# Substitutions in an antibody against a BON domain-containing protein

Our target was a BON domain-containing protein from the Terrabacteria group: MPNPRRLYTIRIAGRLGATALSAFPSMACELRGSETVLTGRLEDRSALFGVLAQIEALDLDLVELRCVGSRARSPESGHDHSPDCG

We began with this antibody Fv, numbered sequentially along each chain: VH: QVQLQESGPGLVKPSETLSVTCTVSGGSDSSIFRSWGWIRQPPGKGLEWIGSIFAEVIKTYNPSLKSRVTISVDTSKNQFSLKLSSVTAADTAVYYCARVLHEYGEEFVISFRGAFEHWGQGTLVTVSS VL: DIQMTQSPSTLSASVGDSVTITCRASQSDIDSLAWYQQKPGKAPKLLIYKIDELLSGVPSRFSGSGSGTEFTLTISSLQPDDFATYYCQQNGYIPPTFGQGTKLEIK

Structure prediction before any mutation:
């Protein structure tokens, strides 16, 4: 089953500079203390693996992956969504 | 439910490479959001995190061990393995594999650094000449 | 590395007592901390994560609290099964680090 577009939040240890951030054009960046938080909607499993592969290629320290289920994005219709990120 | 079992050599000589394998059974889940860790405990002492692997791809190691440690995966056998090179008596420990806590609910969250919700039974590896 | 220091190192108590184990971090801003129970010859068992969240199946007599640098595990109305060694673990920073343990013994 194709994954509907999901909102992903990815925490990376360290404050990434502009060069490293350019490797994640589909993600919005927020520097949070000593961490970098990438947030974005990814179309499917291949898009997610692409982001993960880039994290690995840059030898970045992945702290946490968070995927918000469809219910979290549509509070008025909490029955429409599944918390499936895979 | 998920079960983890470590298998290792029991005894390793100094300067050699220690190798431990974790076999995962009882869960055939193909979720890419699974994260696994290695933790060790010297006899009568506390716990030390060695490293973790997420989605069979992303590896994170304890900086104190990073130069000597490798974690690898064999998906065809539902196994992941730890290798620690150039061992000394200080590496004598019970080696545990464990699954990182997978939170369910309105959000799906994985931490790559613990907490660890399911542990294998552990396998003692002694480094001795 | 963030050092986690537990106190006391050994605690003697009786069935029915309430006890508190403290875990102190060498720096502040710890917002993710877990507690484990370990019996001799067995693997650790996760009890609490994210400071105060009980894992499913853990009795409600276990509770966690704390912020900043000081965290506690409280066990109310001790049962025979609760006599074990307890470890805290911070898991907000690399490397995640464990306390040295607190042995809870029957008096």
């Amino acid at each position: 089953m194709p994954n509907p577009r999901r909102l992903y939040t990815i925490r990376i240890a360290g404050r990434l500079g502009a060069t490293a951030l350019s490797a994640f054009p589909s993600m919005a960046c927020e520097l949070r203390g000593s961490e970098t938080v990438l947030t974005g909607r990814l179309e499917d499993r291949s898009a997610l693996f692409g982001v993960l592969a880039q994290i690995e290629a840059l030898d970045l320290d992945l702290v946490e992956l968070r995927c918000v289920g469809s219910r979290a994005r549509s509070p008025e219709s909490g029955h429409d969504h599944s918390p499936d990120c895979g | 439910q998920v079960q983890l079992q470590e298998s290792g050599p029991g005894l390793v000589k100094p300067s050699e490479t220690l190798s431990v394998t974790c076999t995962v059974s009882g869960g055939s889940d193909s979720s890419i959001f699974r994260s696994w860790g290695w933790i060790r405990q010297p006899p009568g002492k506390g716990l030390e995190w060695i490293g973790s692997i997420f989605a069979e791809v992303i590896k994170t190691y304890n900086p104190s061990l990073k130069s000597r440690v490798t974690i690898s995966v064999d998906t065809s056998k539902n196994q992941f393995s730890l290798k620690l090179s150039s061992v000394t008596a200080a590496d004598t420990a019970v080696y545990y594999c464990a699954r990182v806590l997978h939170e369910y609910g309105e959000e799906f969250v994985i931490s790559f650094r613990g907490a660890f919700e399911h542990w294998g039974q552990g396998t003692l590896v002694t480094v001795s000449s | 590395d963030i050092q986690m220091t537990q106190s006391p190192s050994t605690l003697s108590a009786s069935v029915g007592d309430s006890v508190t184990i403290t875990c102190r971090a060498s720096q502040s801003d710890i917002d993710s901390l877990a507690w484990y129970q370990q019996k001799p010859g067995k693997a650790p068992k996760l009890l609490i994560y994210k400071i105060d969240e009980l894992l499913s199946g853990v009795p409600s007599r276990f509770s966690g609290s704390g912020s900043g640098t000081e965290f506690t595990l409280t066990i109310s109305s001790l049962q025979p099964d609760d006599f074990a060694t307890y470890y805290c673990q911070q898991n907000g920073y690399i490397p995640p680090t464990f306390g040295q343990g607190t042995k809870l013994e029957i008096k």

Every structure and outcome here came from comparing computed models, and none was measured.

## Step 1: Heavy-chain I58F

Introduced into the binder, heavy-chain I58F left predicted affinity about the same. Our reference, meaning the best design so far, was the starting antibody, which had no reliable placement on the target. In the variant, Phe58 of CDR-H2 lay against target Ile55, Glu56 and Leu62. Those contacts brought no clear advantage, so Ile58 stayed.

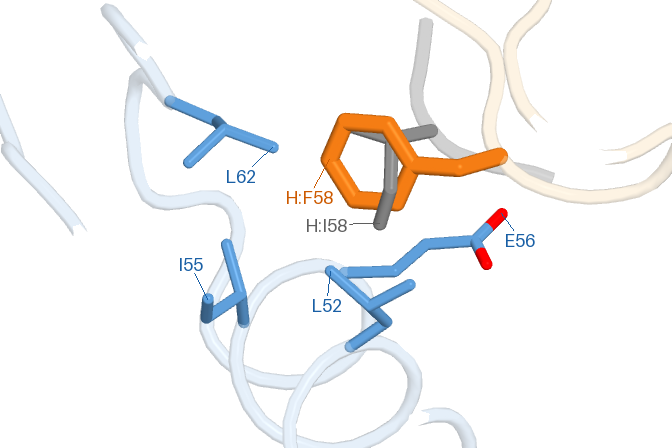
Heavy-chain I58F is shown with the old side chain in gray, the new one in orange, and target Leu52, Ile55, Glu56 and Leu62 in blue. The close-ups each come from a single predicted structure, whose polar contacts are dashed; the description keeps to bonds found in a majority of the models.

## Step 2: Light-chain G92D

In models of the complex, the light-chain G92D variant bound about as favorably as the reference. The substitution gave CDR-L3 a negative charge where there had been no side chain, but Asp92 found no consistent partner on the target. It was not kept.

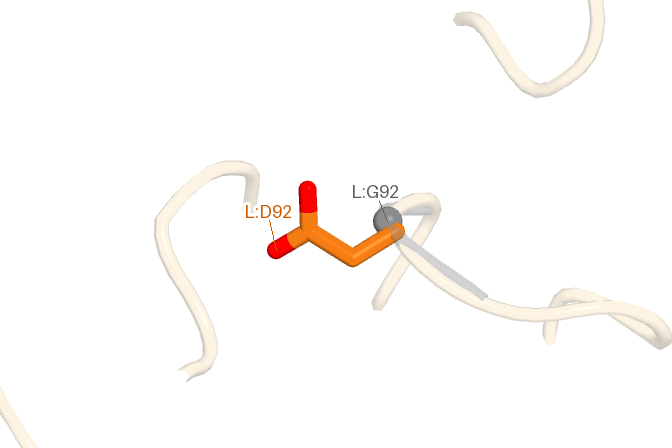
Light-chain G92D is shown with the old binder overlaid on the new pose and no target residue near enough to draw.

## Step 3: Heavy-chain V109Y

The predicted binding outcome for heavy-chain V109Y, set against the reference, was a wash. A small branched side chain in CDR-H3 became a large aromatic one, yet the antibody's placement remained uncertain, leaving us no contacts to interpret. Val109 stayed.

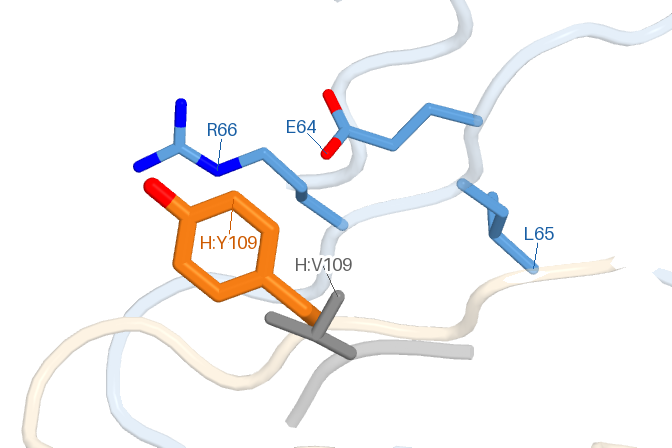
Heavy-chain V109Y is shown near target Glu64, Leu65 and Arg66, with the old binder overlaid on the new pose.

## Step 4: Heavy-chain S30D and F33W

Introduced together, heavy-chain S30D and F33W improved predicted affinity, and this design became the reference. We now had a defined position for CDR-H1: Trp33 rested on target Leu65, Pro83 and Cys85, while Asp30 only grazed target Ser82. Tryptophan's broader ring may have supplied a nonpolar anchor, but the substitutions arrived together, so the gain belonged to the pair.

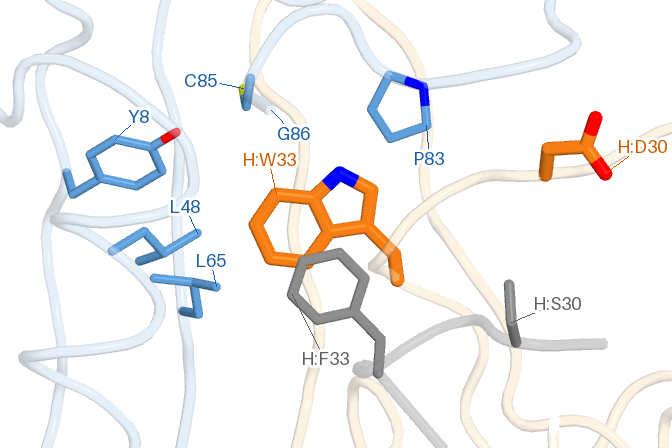
Heavy-chain S30D and F33W are shown with target Tyr8, Leu48, Leu65, Pro83, Cys85 and Gly86.

## Step 5: Heavy-chain Y104M

In the modelled complex, the heavy-chain Y104M variant bound less favorably than the reference. Tyr104 of CDR-H3 had leaned on target Pro83, whereas methionine held no lasting contact. Heavy-chain Trp33 also left target Cys85, and heavy-chain Arg113 lost its salt bridge to target Asp61. Aromatic rings often stack well on proline, so the tyrosine may have steadied the loop. It was retained.

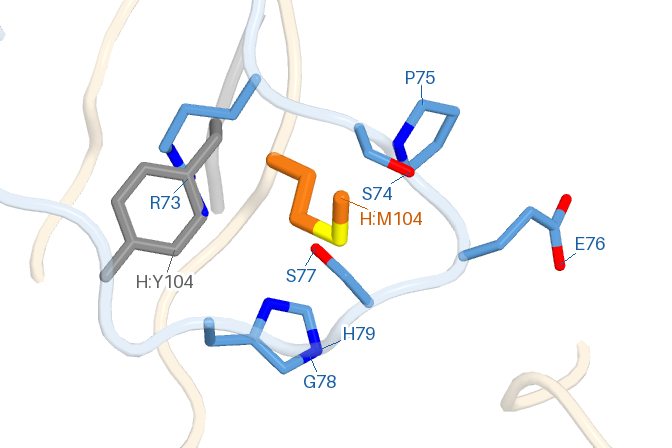
Heavy-chain Y104M is shown beside the target stretch from Arg73 to His79.

## Step 6: Heavy-chain F112L

For heavy-chain F112L, the computed outcome against the reference was a loss. Phe112 of CDR-H3 had covered target Leu62, Val63, Glu64 and Leu65. Leucine kept the backbone hydrogen bond to target Val63 but packed against Leu62 alone, apparently too small to span the patch. The antibody shifted, and despite some new contacts, heavy-chain Arg113 lost its salt bridge. Phe112 stayed.

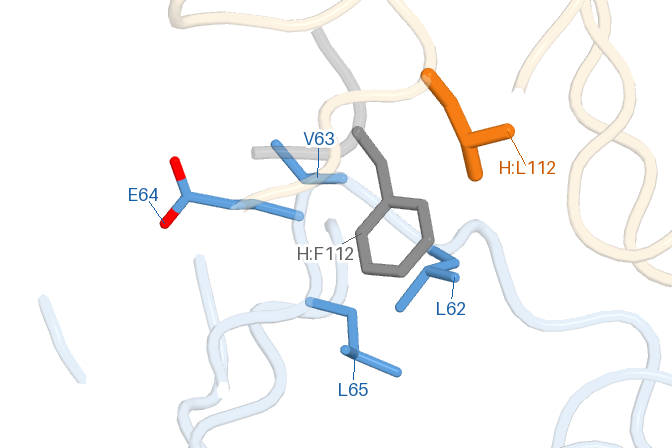
Heavy-chain F112L is shown against target Leu62, Val63, Glu64 and Leu65.

## Step 7: Heavy-chain E107D

Placed in the binder, heavy-chain E107D improved predicted affinity. Glu107 of CDR-H3 had already formed a salt bridge with target Arg66 and touched Val68. Aspartate preserved both, and added packing against target Arg66 and a hydrogen bond to the backbone of Gly69. Heavy-chain Ala55 also reached target Phe49. The same charge, on a side chain one carbon shorter, seemed to fit more snugly. This became the reference.

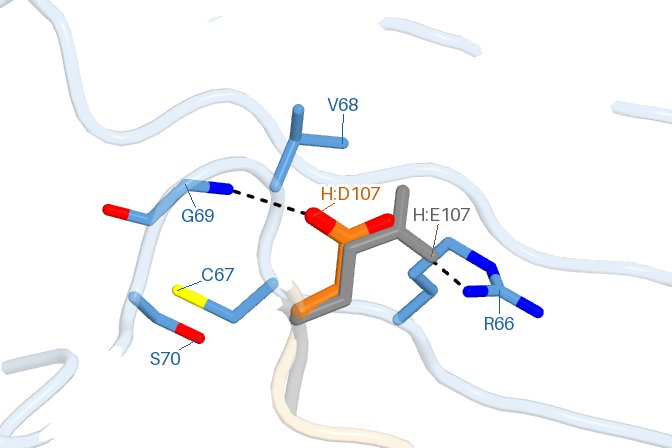
Heavy-chain E107D is shown with target Arg66, Cys67, Val68, Gly69 and Ser70.

## Step 8: Heavy-chain F54L and D107Y

Modelled with the target, the variant carrying heavy-chain F54L and D107Y bound far less favorably than the reference. Tyr107 still touched target Val68 but gave up the Arg66 salt bridge and the Gly69 hydrogen bond. In CDR-H2, Phe54 had pressed on target Leu52 and Leu65, whereas leucine merely brushed Leu62 and Leu65. The antibody moved, losing hydrogen bonds to target Ser70. Both the missing charge and the smaller nonpolar surface could have mattered, and neither substitution was kept.

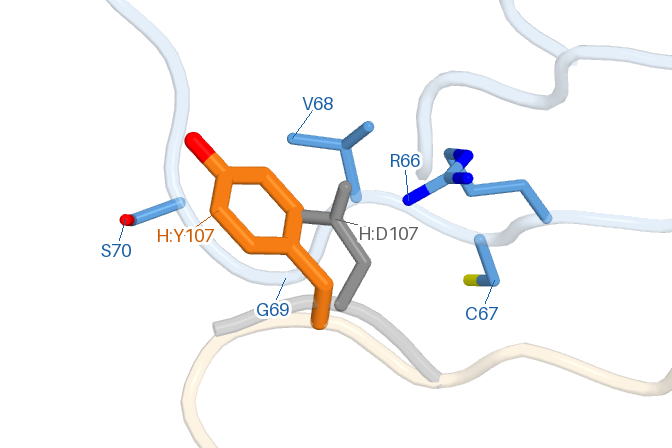
Heavy-chain D107Y is shown beside the target segment from Arg66 to Ser70.

## Step 9: Heavy-chain R34Y and F108L

Compared with the reference, heavy-chain R34Y with F108L was a wash in predicted binding. Arg34 of CDR-H1 had lacked a regular partner, and tyrosine reached target Pro75. In CDR-H3, Leu108 did what phenylalanine had done, packing against target Pro83 and Cys85 and bonding through its backbone to target Cys67 and Ser70. A ring therefore seemed dispensable there, though the pair was not carried forward.

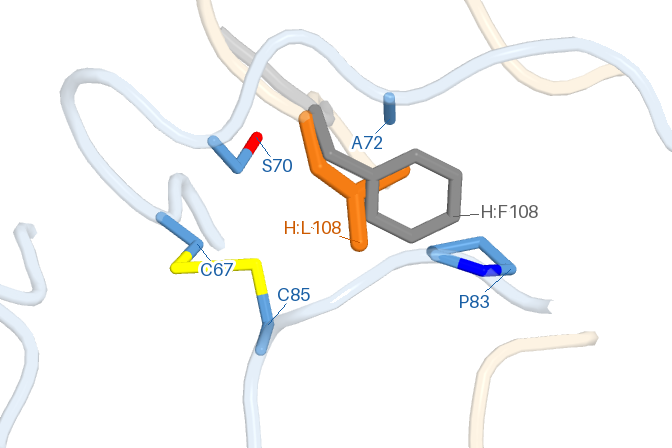
Heavy-chain F108L is shown among target Cys67, Ser70, Ala72, Pro83 and Cys85.

## Step 10: Heavy-chain I58Y and F112Y

Built into the binder, heavy-chain I58Y and F112Y compromised predicted affinity. Ile58 had touched target Leu52. Tyrosine instead met target Ile55, Glu56 and Leu62 and hydrogen-bonded to the backbones of Leu60 and Leu62. Heavy-chain Tyr112 reproduced the contacts of phenylalanine, while heavy-chain Ala55 left target Phe49. The contacts did not readily explain this loss, although burying a hydroxyl can be costly. The reference stood.

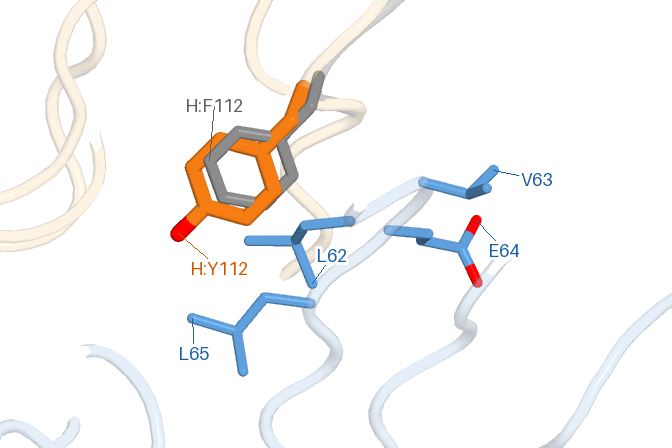
Heavy-chain F112Y is shown against target Leu62, Val63, Glu64 and Leu65.

## Step 11: Heavy-chain S28D and D107I

In the computed complex, the variant with heavy-chain S28D and D107I bound far less favorably than the reference and was dropped. Ser28 of CDR-H1 had hydrogen-bonded to the backbone of target Asp80, while aspartate made no stable contact, perhaps because like charges repel. Heavy-chain Ile107 touched target Arg66 but could supply neither the salt bridge nor the hydrogen bond to Gly69. Removing this acid had again accompanied a large loss, though again alongside another substitution.

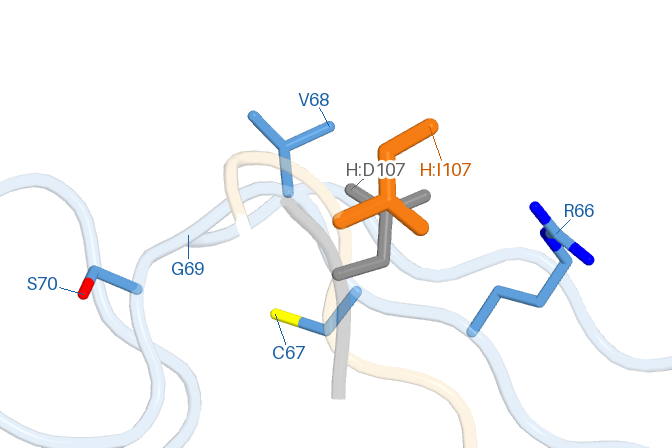
Heavy-chain D107I is shown with the target residues from Arg66 to Ser70.

## Step 12: Heavy-chain I110Q and S111G

The predicted result for heavy-chain I110Q with S111G was a loss relative to the reference. Ile110 of CDR-H3 had paired backbone to backbone with target Leu65, and glutamine lost that bond, lying against target Glu64 instead. Heavy-chain position 111 made only glancing contact either way, and the antibody shifted. Isoleucine favors an extended strand and glycine adds flexibility, so the pair may have loosened the loop. Neither was kept.

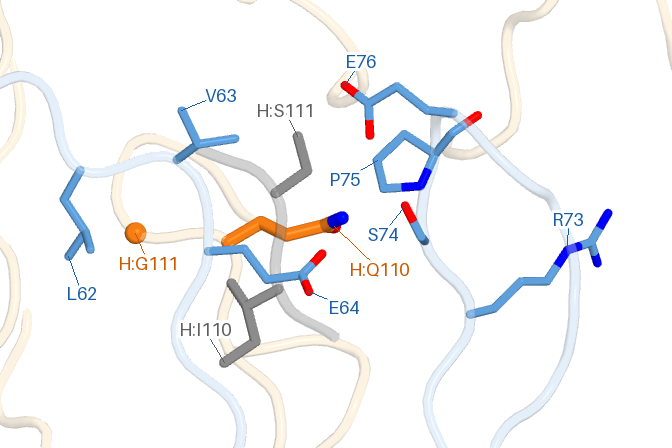
Heavy-chain I110Q and S111G are shown with target Leu62 to Glu64 and Arg73 to Glu76.

## Step 13: Heavy-chain I32F and F108M

Introduced as a pair, heavy-chain I32F and F108M improved predicted affinity and gave us a new reference. Ile32 of CDR-H1 had contacted target Arg45 and Phe49. Phenylalanine added Leu48 and Leu65, bridging the target's helix and strand. Heavy-chain Met108 kept the backbone bond to target Cys67 and the contact with Cys85, traded Pro83 for Ser82, and lost the bond to Ser70. Heavy-chain Trp33 gained target Tyr8 and Cys67. Fuller nonpolar packing was a plausible reason, though neither substitution was tested alone.

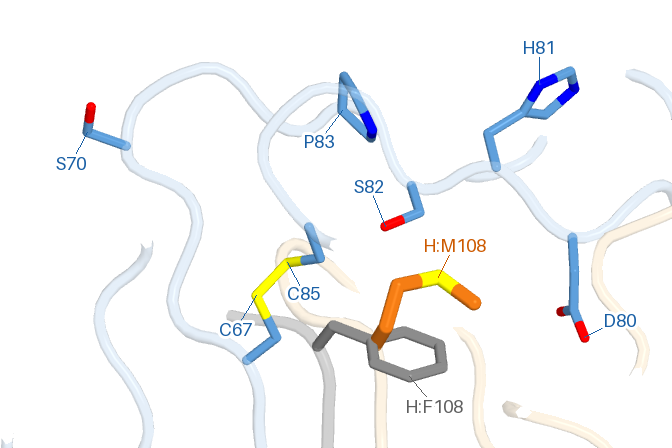
Heavy-chain F108M is shown among target Cys67, Ser70, Ser82, Pro83 and Cys85.

## Step 14: Heavy-chain D29H and M108Q

When modelled on the target, the variant with heavy-chain D29H and M108Q bound far less favorably than the reference. Asp29 of CDR-H1 had only skimmed target Asp80, and histidine found no steady partner. Heavy-chain Gln108 kept its backbone bond to target Cys67 but left Ser82 and Cys85 for Ser70. The antibody shifted, and heavy-chain Phe32 came off target Leu65. A polar amide may have suited this spot poorly, but its share of the loss was unresolved. Both substitutions were discarded.

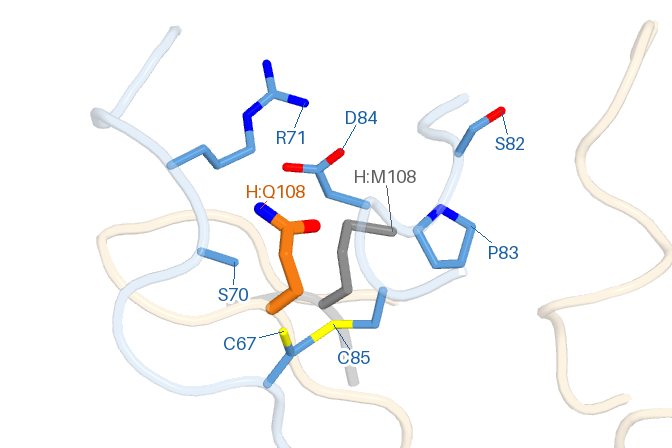
Heavy-chain M108Q is shown near target Cys67, Ser70, Ser82 and Cys85.

## Step 15: Heavy-chain V57I and V109I

Against the reference, the computed binding outcome for heavy-chain V57I with V109I was a large loss. Each side chain grew by just one carbon. Ile57 of CDR-H2 kept target Phe49 and added Ala53 and Glu56, while heavy-chain Ile109 touched target Glu64 and Arg66 as valine had. Elsewhere, however, heavy-chain Phe32 and Trp33 both lost target Leu65, which heavy-chain Phe54 now contacted, and Trp33 also lost target Cys67. The extra bulk may have unseated those two rings. Both valines stayed.

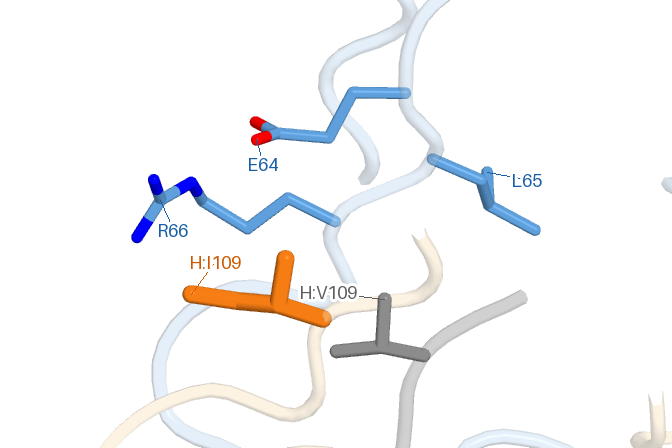
Heavy-chain V109I is shown against target Glu64, Leu65 and Arg66.

## Step 16: Heavy-chain R34Y and M108L

Added to the binder, heavy-chain R34Y and M108L weakened predicted affinity and were not kept. Tyr34 packed against target Arg73 and hydrogen-bonded to it. Heavy-chain Leu108 held target Cys67 and Cys85 and bonded to Ser70, but lost Ser82. The antibody moved, and heavy-chain Phe32 and Trp33 again parted from target Leu65. The same tyrosine and leucine had been neutral in step 9, so their effect seemed to depend on what they replaced and what surrounded them.

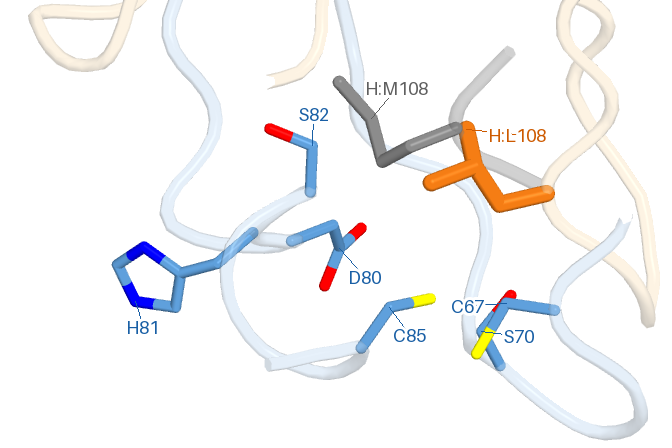
Heavy-chain M108L is shown with target Cys67, Ser70, Asp80, His81, Ser82 and Cys85.

## The resulting design and what the target favored

The best design came from step 13. It carried heavy-chain S30D, I32F, F33W, E107D and F108M, had a confidently modelled interface, and was predicted to bind far better than the starting antibody.

This was its sequence: VH: QVQLQESGPGLVKPSETLSVTCTVSGGSDDSFWRSWGWIRQPPGKGLEWIGSIFAEVIKTYNPSLKSRVTISVDTSKNQFSLKLSSVTAADTAVYYCARVLHEYGEDMVISFRGAFEHWGQGTLVTVSS VL: DIQMTQSPSTLSASVGDSVTITCRASQSDIDSLAWYQQKPGKAPKLLIYKIDELLSGVPSRFSGSGSGTEFTLTISSLQPDDFATYYCQQNGYIPPTFGQGTKLEIK

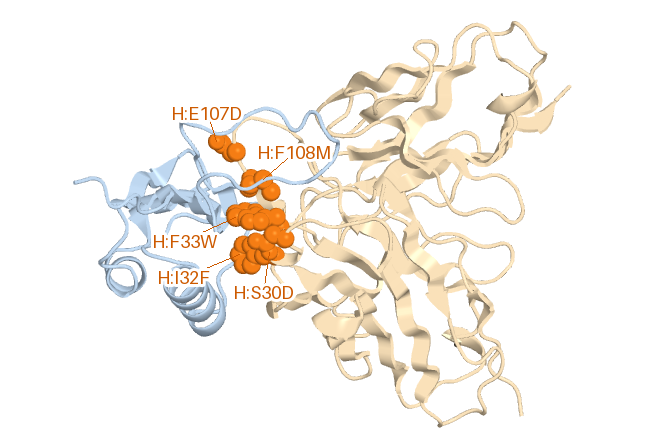
The whole final complex is shown with the target in pale blue, the binder in pale orange, and the side chains that differ from the start as orange spheres.

So what did the predictions favor? The heavy chain carried the interface. In CDR-H1, large aromatics at positions 32 and 33 converged on target Leu65 and its neighbors, while heavy-chain Asp30 formed a salt bridge with target Arg45. In CDR-H2, the modest nonpolar side chains of Val57 and Ile58 met the target helix at Phe49 and Leu52.

CDR-H3 ran along the target strand, with positions 108, 110 and 112 bonding backbone to backbone with target Cys67, Leu65 and Val63. In that loop, the models favored a short acid at 107 facing target Arg66, a nonpolar residue such as methionine at 108, valine and isoleucine at 109 and 110, and phenylalanine at 112. Heavy-chain Arg113 added a salt bridge to target Asp61.

The predictions argued against replacing the rings at heavy-chain 104 and 112 with methionine and leucine, respectively. Less directly, since the evidence came from paired substitutions, they disfavored removing the acid at 107, putting glutamine at 108 or 110, enlarging 57 and 109 together, or placing tyrosines at both 58 and 112. New contacts elsewhere did not make up for disturbing the strand pairing or the aromatic packing around target Leu65.